The starting design is a 119-residue nanobody (VHH) that sits against a largely helical, acidic surface of its target, a DUF86 domain-containing protein from Betaproteobacteria. All structures and binding changes described here are predictions of a computational model, not experimental observations.

Target sequence: MNTTDITKLDKLRHALLQLHKTLLDAQRIRYERDYGRVESTGELLALVLEDASFEWLRVLSALIARLDELAEVDDKDVSGELRAVIDRLRTLVRFEGNIGFTGPYREIVEAVPDALVAHVQLSRLLADFGAAGRAG

Starting binder sequence: EVQLVESGGGLVQAGGSLRLSCAASGFTFSEYVMGWYRQAPGKQRVVVASIGPKGKPAYANSVKGRFTISRDNAKNTVYLQMNSLKPEDTAVYYCARKSKEGGNLTISWGQGTQVTVSS

Co-folded model of the target and the binder:
Amino acid sequence: MNTTDITKLDKLRHALLQLHKTLLDAQRIRYERDYGRVESTGELLALVLEDASFEWLRVLSALIARLDELAEVDDKDVSGELRAVIDRLRTLVRFEGNIGFTGPYREIVEAVPDALVAHVQLSRLLADFGAAGRAG
Amino acid sequence: EVQLVESGGGLVQAGGSLRLSCAASGFTFSEYVMGWYRQAPGKQRVVVASIGPKGKPAYANSVKGRFTISRDNAKNTVYLQMNSLKPEDTAVYYCARKSKEGGNLTISWGQGTQVTVSS
């Protein structure tokens, strides 16, 4: 992976983490309206791991973890695996594919300004990443 | 003392239905998030469905559209209607109460009821 690709990957990871944070914050507020106050970070973590209302966020968490794994590989070419992650992210930001994720995702993006901003930032980075399919 | 007693499990053929019930006592039932979890042989216990004090349900993706959680606060009972059952739904099903102690999520469990789905 060359220096330009490493920089693009780092920006993408940062945008994904920001999107995940805004979606989690929004889902916490939705959860609190229906189920009761979340009083600590430890409680929120337990809910994210165990509660059905947070399960849809697992799709994004899995992609972030996959990018972290690929960023640590230095003994082989992972460009194919990276392209697969990018393609899945493009599908998600178009609100396509995984209905369990895309339904709640669209609802929050349409209702929450911080989520919209994070969504747009990620979408722009994804467009730049794969523009024209130019090989390096 | 919190007590959760499940009933309604059994053997059913694939495509069939079962209704689980959980009788609750020892706490103010209407104030708590209740849930159903399941544990297949050799697997970790995982959430199936949750229902808030106001009746808002949430479901694991694997059961959406097939299972319905409900509660009757007058009877201190939570239910799980399971339709279109599949062999992979075979598990011990546990009723759960979610509470907080010192800002930590604490789950009280029932004894479990076996659901076996044959092909």

Residues are numbered sequentially along each chain, not by an antibody scheme. One part of the interface gathers around target Y35: binder V33 in CDR1 and P53 and K56 in CDR2 lie against it, K56 and P57 form backbone hydrogen bonds with it, and nearby K54 bonds to the backbone of target R33. Binder V47, A58 and N61 meet the stretch from target A52 to E55. CDR3 supplies complementary charge, pairing K98 with target D51 and K100 with target E39 and E43, while G103 bonds to target S40 and L105 rests on target A46. Each candidate is made from, and compared with, the best design so far, called the baseline.

Here is the takeaway for P53I+K100L: predicted binding deteriorates sharply. In the baseline, binder P53 lies against target Y35, and binder K100 adds a hydrogen bond with the backbone of target R37 to its salt bridges with E39 and E43. The candidate cannot be placed on the target with confidence, so its contacts are unknown. Leucine has no charged tip to pair with glutamates, and isoleucine removes proline's restraint on the CDR2 backbone. Either loss could be responsible, and neither mutation is kept.

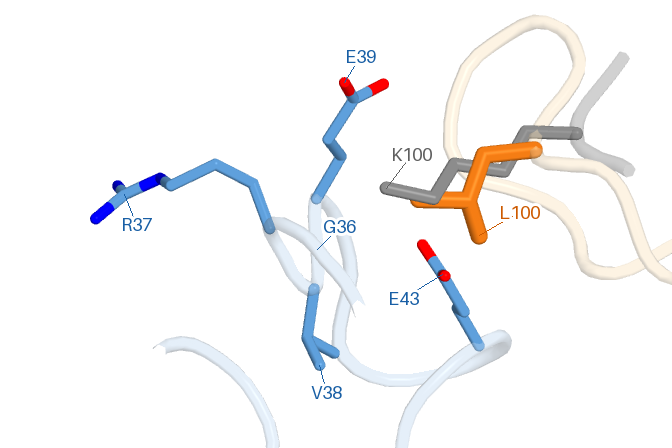
K100L is overlaid on the baseline pose near target R37, E39 and E43, with the old side chain in gray, the new one in orange and target residues in blue. Throughout, dashed lines are the polar contacts of just the one model drawn; a bond that most other predictions lack is treated as absent in the text.

Assessed with G52V+P57A, the binder is predicted to underperform the baseline by a wide margin. Both positions are in CDR2, where G52 only grazes target D34 and Y35, and P57 makes a backbone hydrogen bond to Y35. No reliable complex emerges for the candidate. Valine may need room that glycine does not, and alanine may loosen a backbone that proline holds in shape, but the pair does not separate these effects.

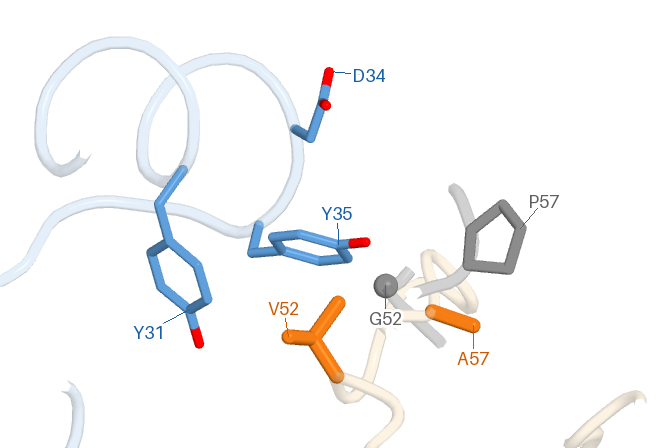
G52V+P57A is shown with target Y31, D34 and Y35.

Benchmarked against the baseline, the G52I candidate ranks far lower for predicted binding. Binder G52 makes only marginal contact with target D34 and Y35, yet replacing it is enough to leave the binding mode unresolved. The likely inference is that glycine matters for its small size or backbone freedom, which would let CDR2 settle close to the target. A position with little contact is not necessarily a space waiting to be filled.

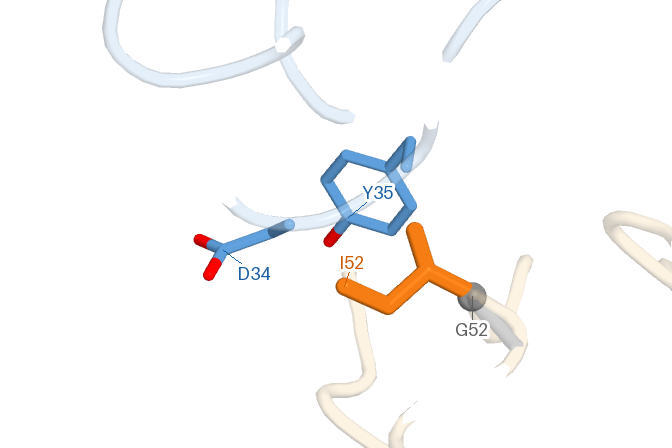
G52I is overlaid on the baseline pose beside target D34 and Y35.

The computed consequence of K56I is preserved binding. In CDR2, K56 lies against target D34 and Y35 and makes a backbone hydrogen bond to Y35. Isoleucine keeps that bond and the packing with D34, and adds a backbone bond to D34. Its neighbours adjust: binder S50 gains hydrogen bonding to target Y35 as P57 loses it, P53 shifts from target Y35 to D34, and K100 stops packing with target E39. Gains and losses appear to cancel, which suggests that position 56 does not need a positive charge. The baseline is unchanged.

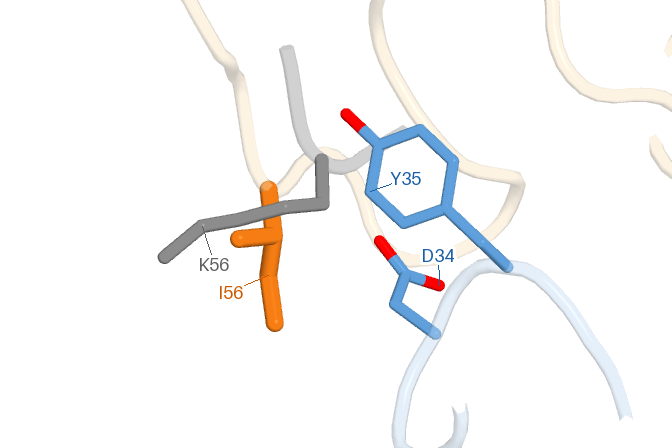
K56I is shown with target D34 and Y35.

Per the model, S50R probably lowers affinity for the target a great deal. Binder S50, in CDR2, sits just within reach of target D51 and A52, and with arginine there the candidate has no dependable placement. A positive charge near an aspartate looks attractive, but arginine is much longer than serine and may not fit between the two surfaces.

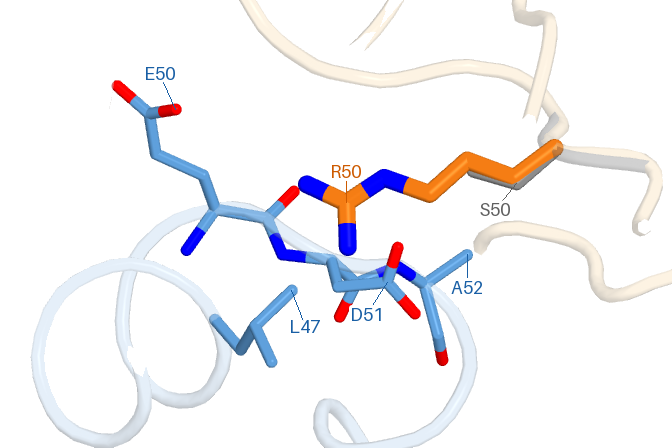
S50R is overlaid on the baseline pose near target L47, E50, D51 and A52.

For Y59N, the takeaway is that predicted binding holds steady. Tyrosine at this CDR2 position only brushes target A52 and E55, and asparagine does the same. Since a large aromatic ring can give way to a small amide with little effect, this side chain probably contributes little to the interface. The baseline retains Y59.

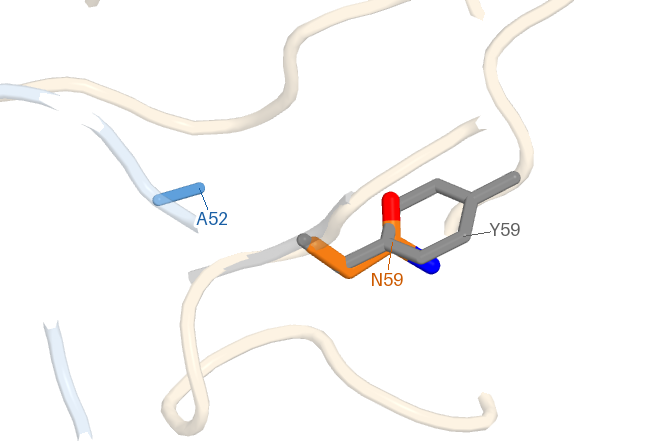
Y59N is shown with target A52.

With Y59L+L105G, the modelled binder falls far short of the baseline. Binder Y59 is peripheral, near target A52 and E55, whereas L105 in CDR3 makes a nonpolar contact with target A46. The candidate yields no trustworthy complex. Glycine removes the leucine side chain and makes the loop more flexible, so L105G is the likelier cause, given that position 59 tolerates asparagine. Leucine at 59 is not tested alone, however.

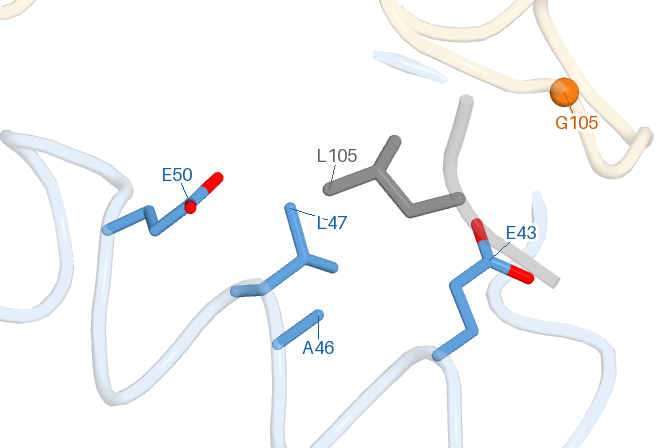
L105G is overlaid on the baseline pose near target E43, A46, L47 and E50.

Set against the baseline, S50K+K100N ranks much lower for computed binding. Its position on the target is uncertain, so only the old contacts offer clues. Asparagine is neutral and short, and cannot reproduce the salt bridges from binder K100 to target E39 and E43. Lysine at binder position 50 may also crowd target D51 and A52, as proposed for arginine. Neither mutation is carried forward.

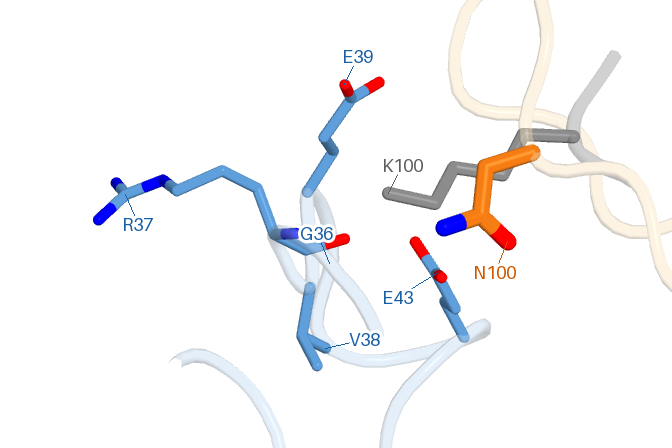
K100N is overlaid on the baseline pose near target R37, E39 and E43.

The expected consequence of S50D+L105N is greatly weakened binding. Aspartate puts a negative charge where binder S50 approaches target D51, which could cause repulsion. Asparagine puts a polar amide where binder L105 meets the methyl group of target A46. Both are plausible mismatches, but the candidate has no well-defined complex, and their shares of the loss are unknown.

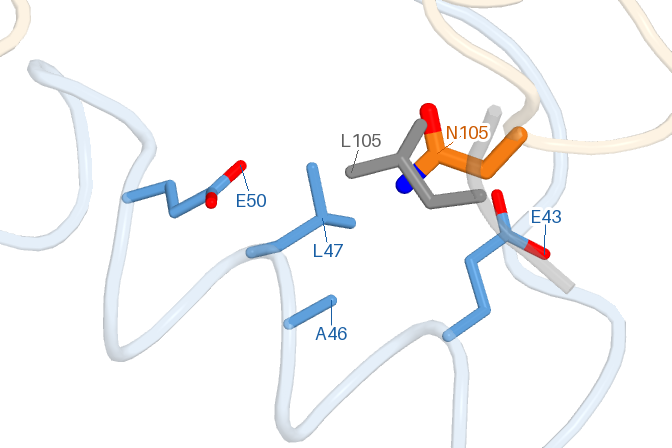
L105N is overlaid on the baseline pose beside target E43, A46, L47 and E50.

According to the model, V33Y+K56G probably reduces affinity severely. Binder V33 and K56 both lie against target Y35 in the baseline, and no convincing arrangement is found once they are replaced. Tyrosine may be too bulky for the place valine occupies, while glycine removes the side chain that meets target D34 and Y35. The starting design remains the baseline.

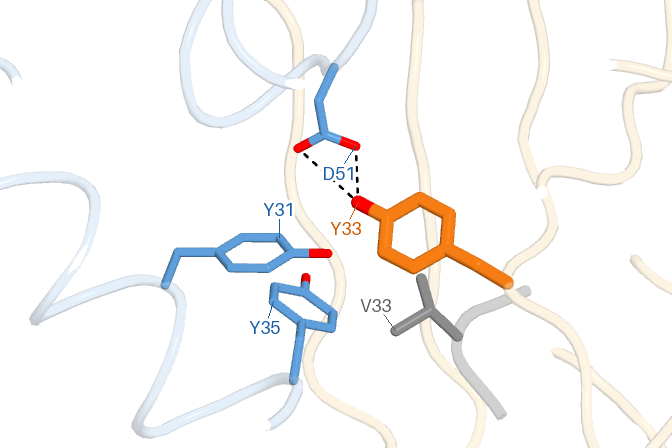
V33Y is shown with target Y31, Y35 and D51.

The takeaway for S50Q+K56I is that predicted binding improves. Where binder S50 hardly reaches the target, Q50 lies against target Y35 and hydrogen-bonds to D51. Binder I56 keeps the packing with target D34 and the backbone bond to Y35, while binder P53 loses its packing with Y35. Because K56I alone is neutral, the gain probably comes from S50Q, possibly with help from I56. Glutamine seems to offer suitable reach with an uncharged amide, being longer than serine or aspartate but shorter than lysine or arginine. This candidate becomes the baseline.

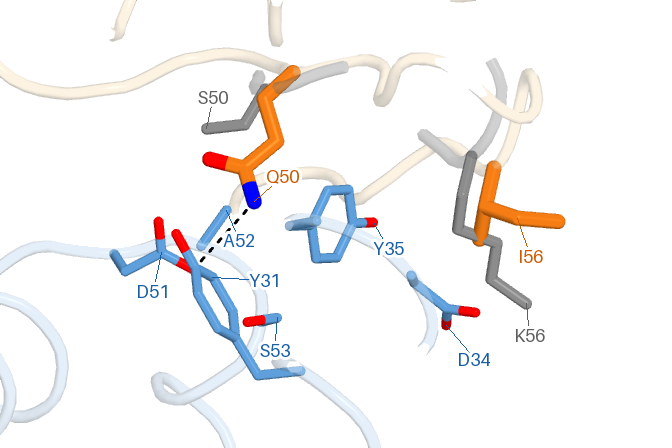
S50Q+K56I is shown with target D34, Y35, D51 and A52.

Assessed with K98R, the binder is predicted to outperform the new baseline. In CDR3, K98 forms a salt bridge with target D51. Arginine preserves it and adds a hydrogen bond to target Y31, and binder Q50 also gains a bond to the backbone of target A52. Arginine's broad guanidinium group can donate hydrogen bonds to separate partners while keeping the positive charge, which plausibly explains the gain. K98R joins the baseline.

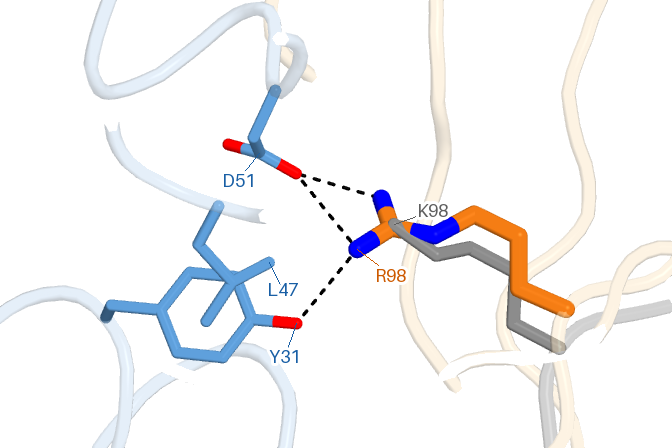
K98R is shown with target Y31, L47 and D51.

Compared with that baseline, V33I+I107Y ranks higher for predicted binding. Binder I33 meets target Y35 as valine does, with a slightly larger branched side chain. In CDR3, I107 has no persistent contact, whereas Y107 hydrogen-bonds to target E50. Elsewhere in that loop, G103 gains a backbone-to-backbone bond with target E43, and L105 trades contact with target E43 for A46. Closer packing, the new polar contact or both could account for the improvement, and the two mutations are carried forward together.

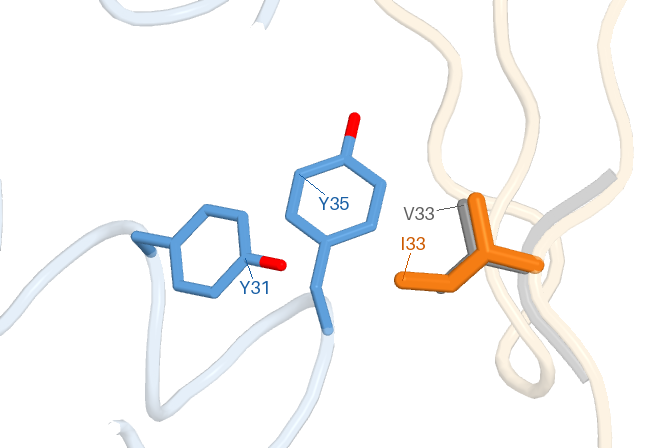
V33I is shown with target Y31 and Y35.

The modelled consequence of I33M+R98W is much weaker binding. In the baseline, binder I33 contacts target Y35, and binder R98 links target Y31 and D51. The candidate cannot be positioned reliably. Tryptophan is bulky and cannot form a salt bridge, which makes it a strong suspect, although the unbranched, flexible methionine may contribute. Both mutations are set aside.

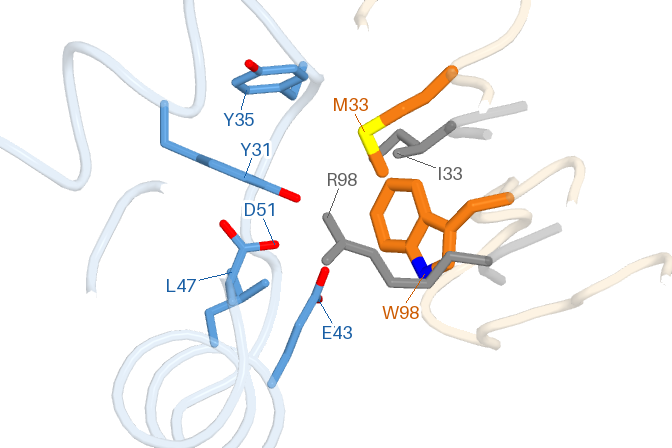
I33M+R98W is shown with target Y31, Y35, E43, L47 and D51.

Per the model, A58L+L105H probably lowers affinity steeply. Binder A58, in CDR2, fits against target A52 and S53 and makes a backbone hydrogen bond to Y35, while binder L105 lies across target A46, L47 and E50. The candidate's own contacts are unresolved. Leucine may overfill the alanine's place, and the polar histidine ring may suit the helix surface less well than an aliphatic chain. The baseline stands.

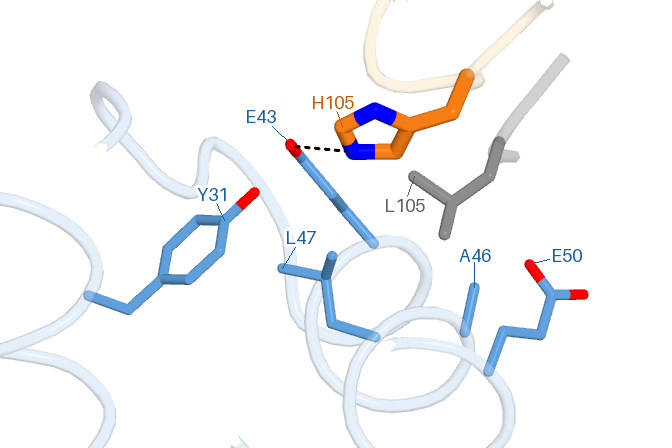
L105H is shown with target E43, A46, L47 and E50.

For I33M+P57F, the takeaway is that predicted binding deteriorates greatly. Both original binder residues engage target Y35, I33 through packing and P57 through a backbone hydrogen bond, and no credible complex is obtained without them. Phenylalanine adds bulk and removes proline's constraint, which could disturb CDR2. Methionine could also fit poorly, but I33M appears only alongside other mutations, so its own effect is unknown. Neither is kept.

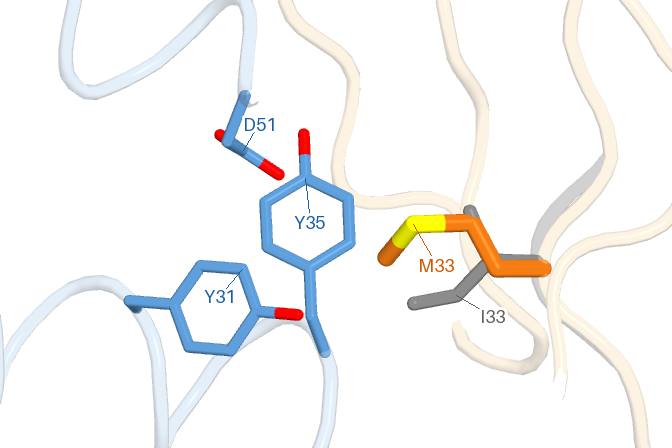
I33M is overlaid on the baseline pose near target Y31, Y35 and D51.

The best design overall is V33I+S50Q+K56I+K98R+I107Y. It ranks far above the starting design for predicted binding, and its interface is modelled with confidence.

Final binder sequence: EVQLVESGGGLVQAGGSLRLSCAASGFTFSEYIMGWYRQAPGKQRVVVAQIGPKGIPAYANSVKGRFTISRDNAKNTVYLQMNSLKPEDTAVYYCARRSKEGGNLTYSWGQGTQVTVSS

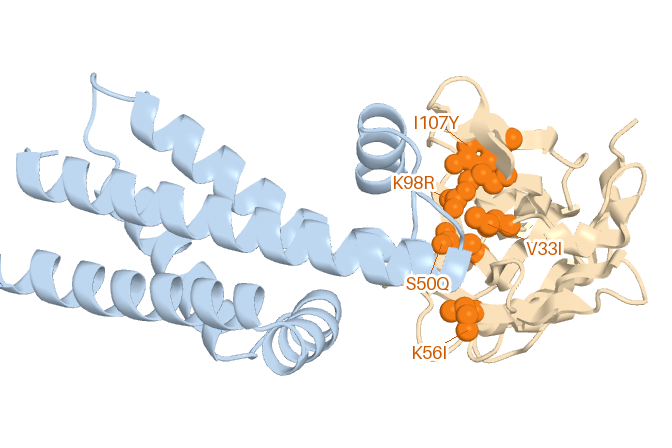
The whole final complex is shown with the target in pale blue, the binder in pale orange and the side chains that differ from the start as orange spheres.

On this target, the predictions favor a binder that surrounds target Y35 and offers polar partners to the nearby acidic residues. Around Y35, they favor a branched aliphatic residue at binder position 33, glutamine at 50, and a CDR2 backbone able to hydrogen-bond through positions 56 to 58. Target D51 is best served by binder Q50 together with R98, which also reaches target Y31. Along the helix from target E43 to E50, the favored design uses lysine at binder position 100 for a salt bridge, leucine at 105 for nonpolar packing and tyrosine at 107 for a hydrogen bond, although these positions are varied only in pairs. Binder position 56 accepts lysine or isoleucine, and 59 accepts tyrosine or asparagine.

The predictions most clearly disfavor isoleucine in place of binder G52 and arginine at 50, both probably for lack of room. With less certainty, since the evidence comes from paired mutations, they also argue against lysine or aspartate at 50, tyrosine or methionine at 33, extra bulk at 58, replacing the CDR2 prolines, removing the positive charge at 98 or 100, and glycine or a polar residue at 105.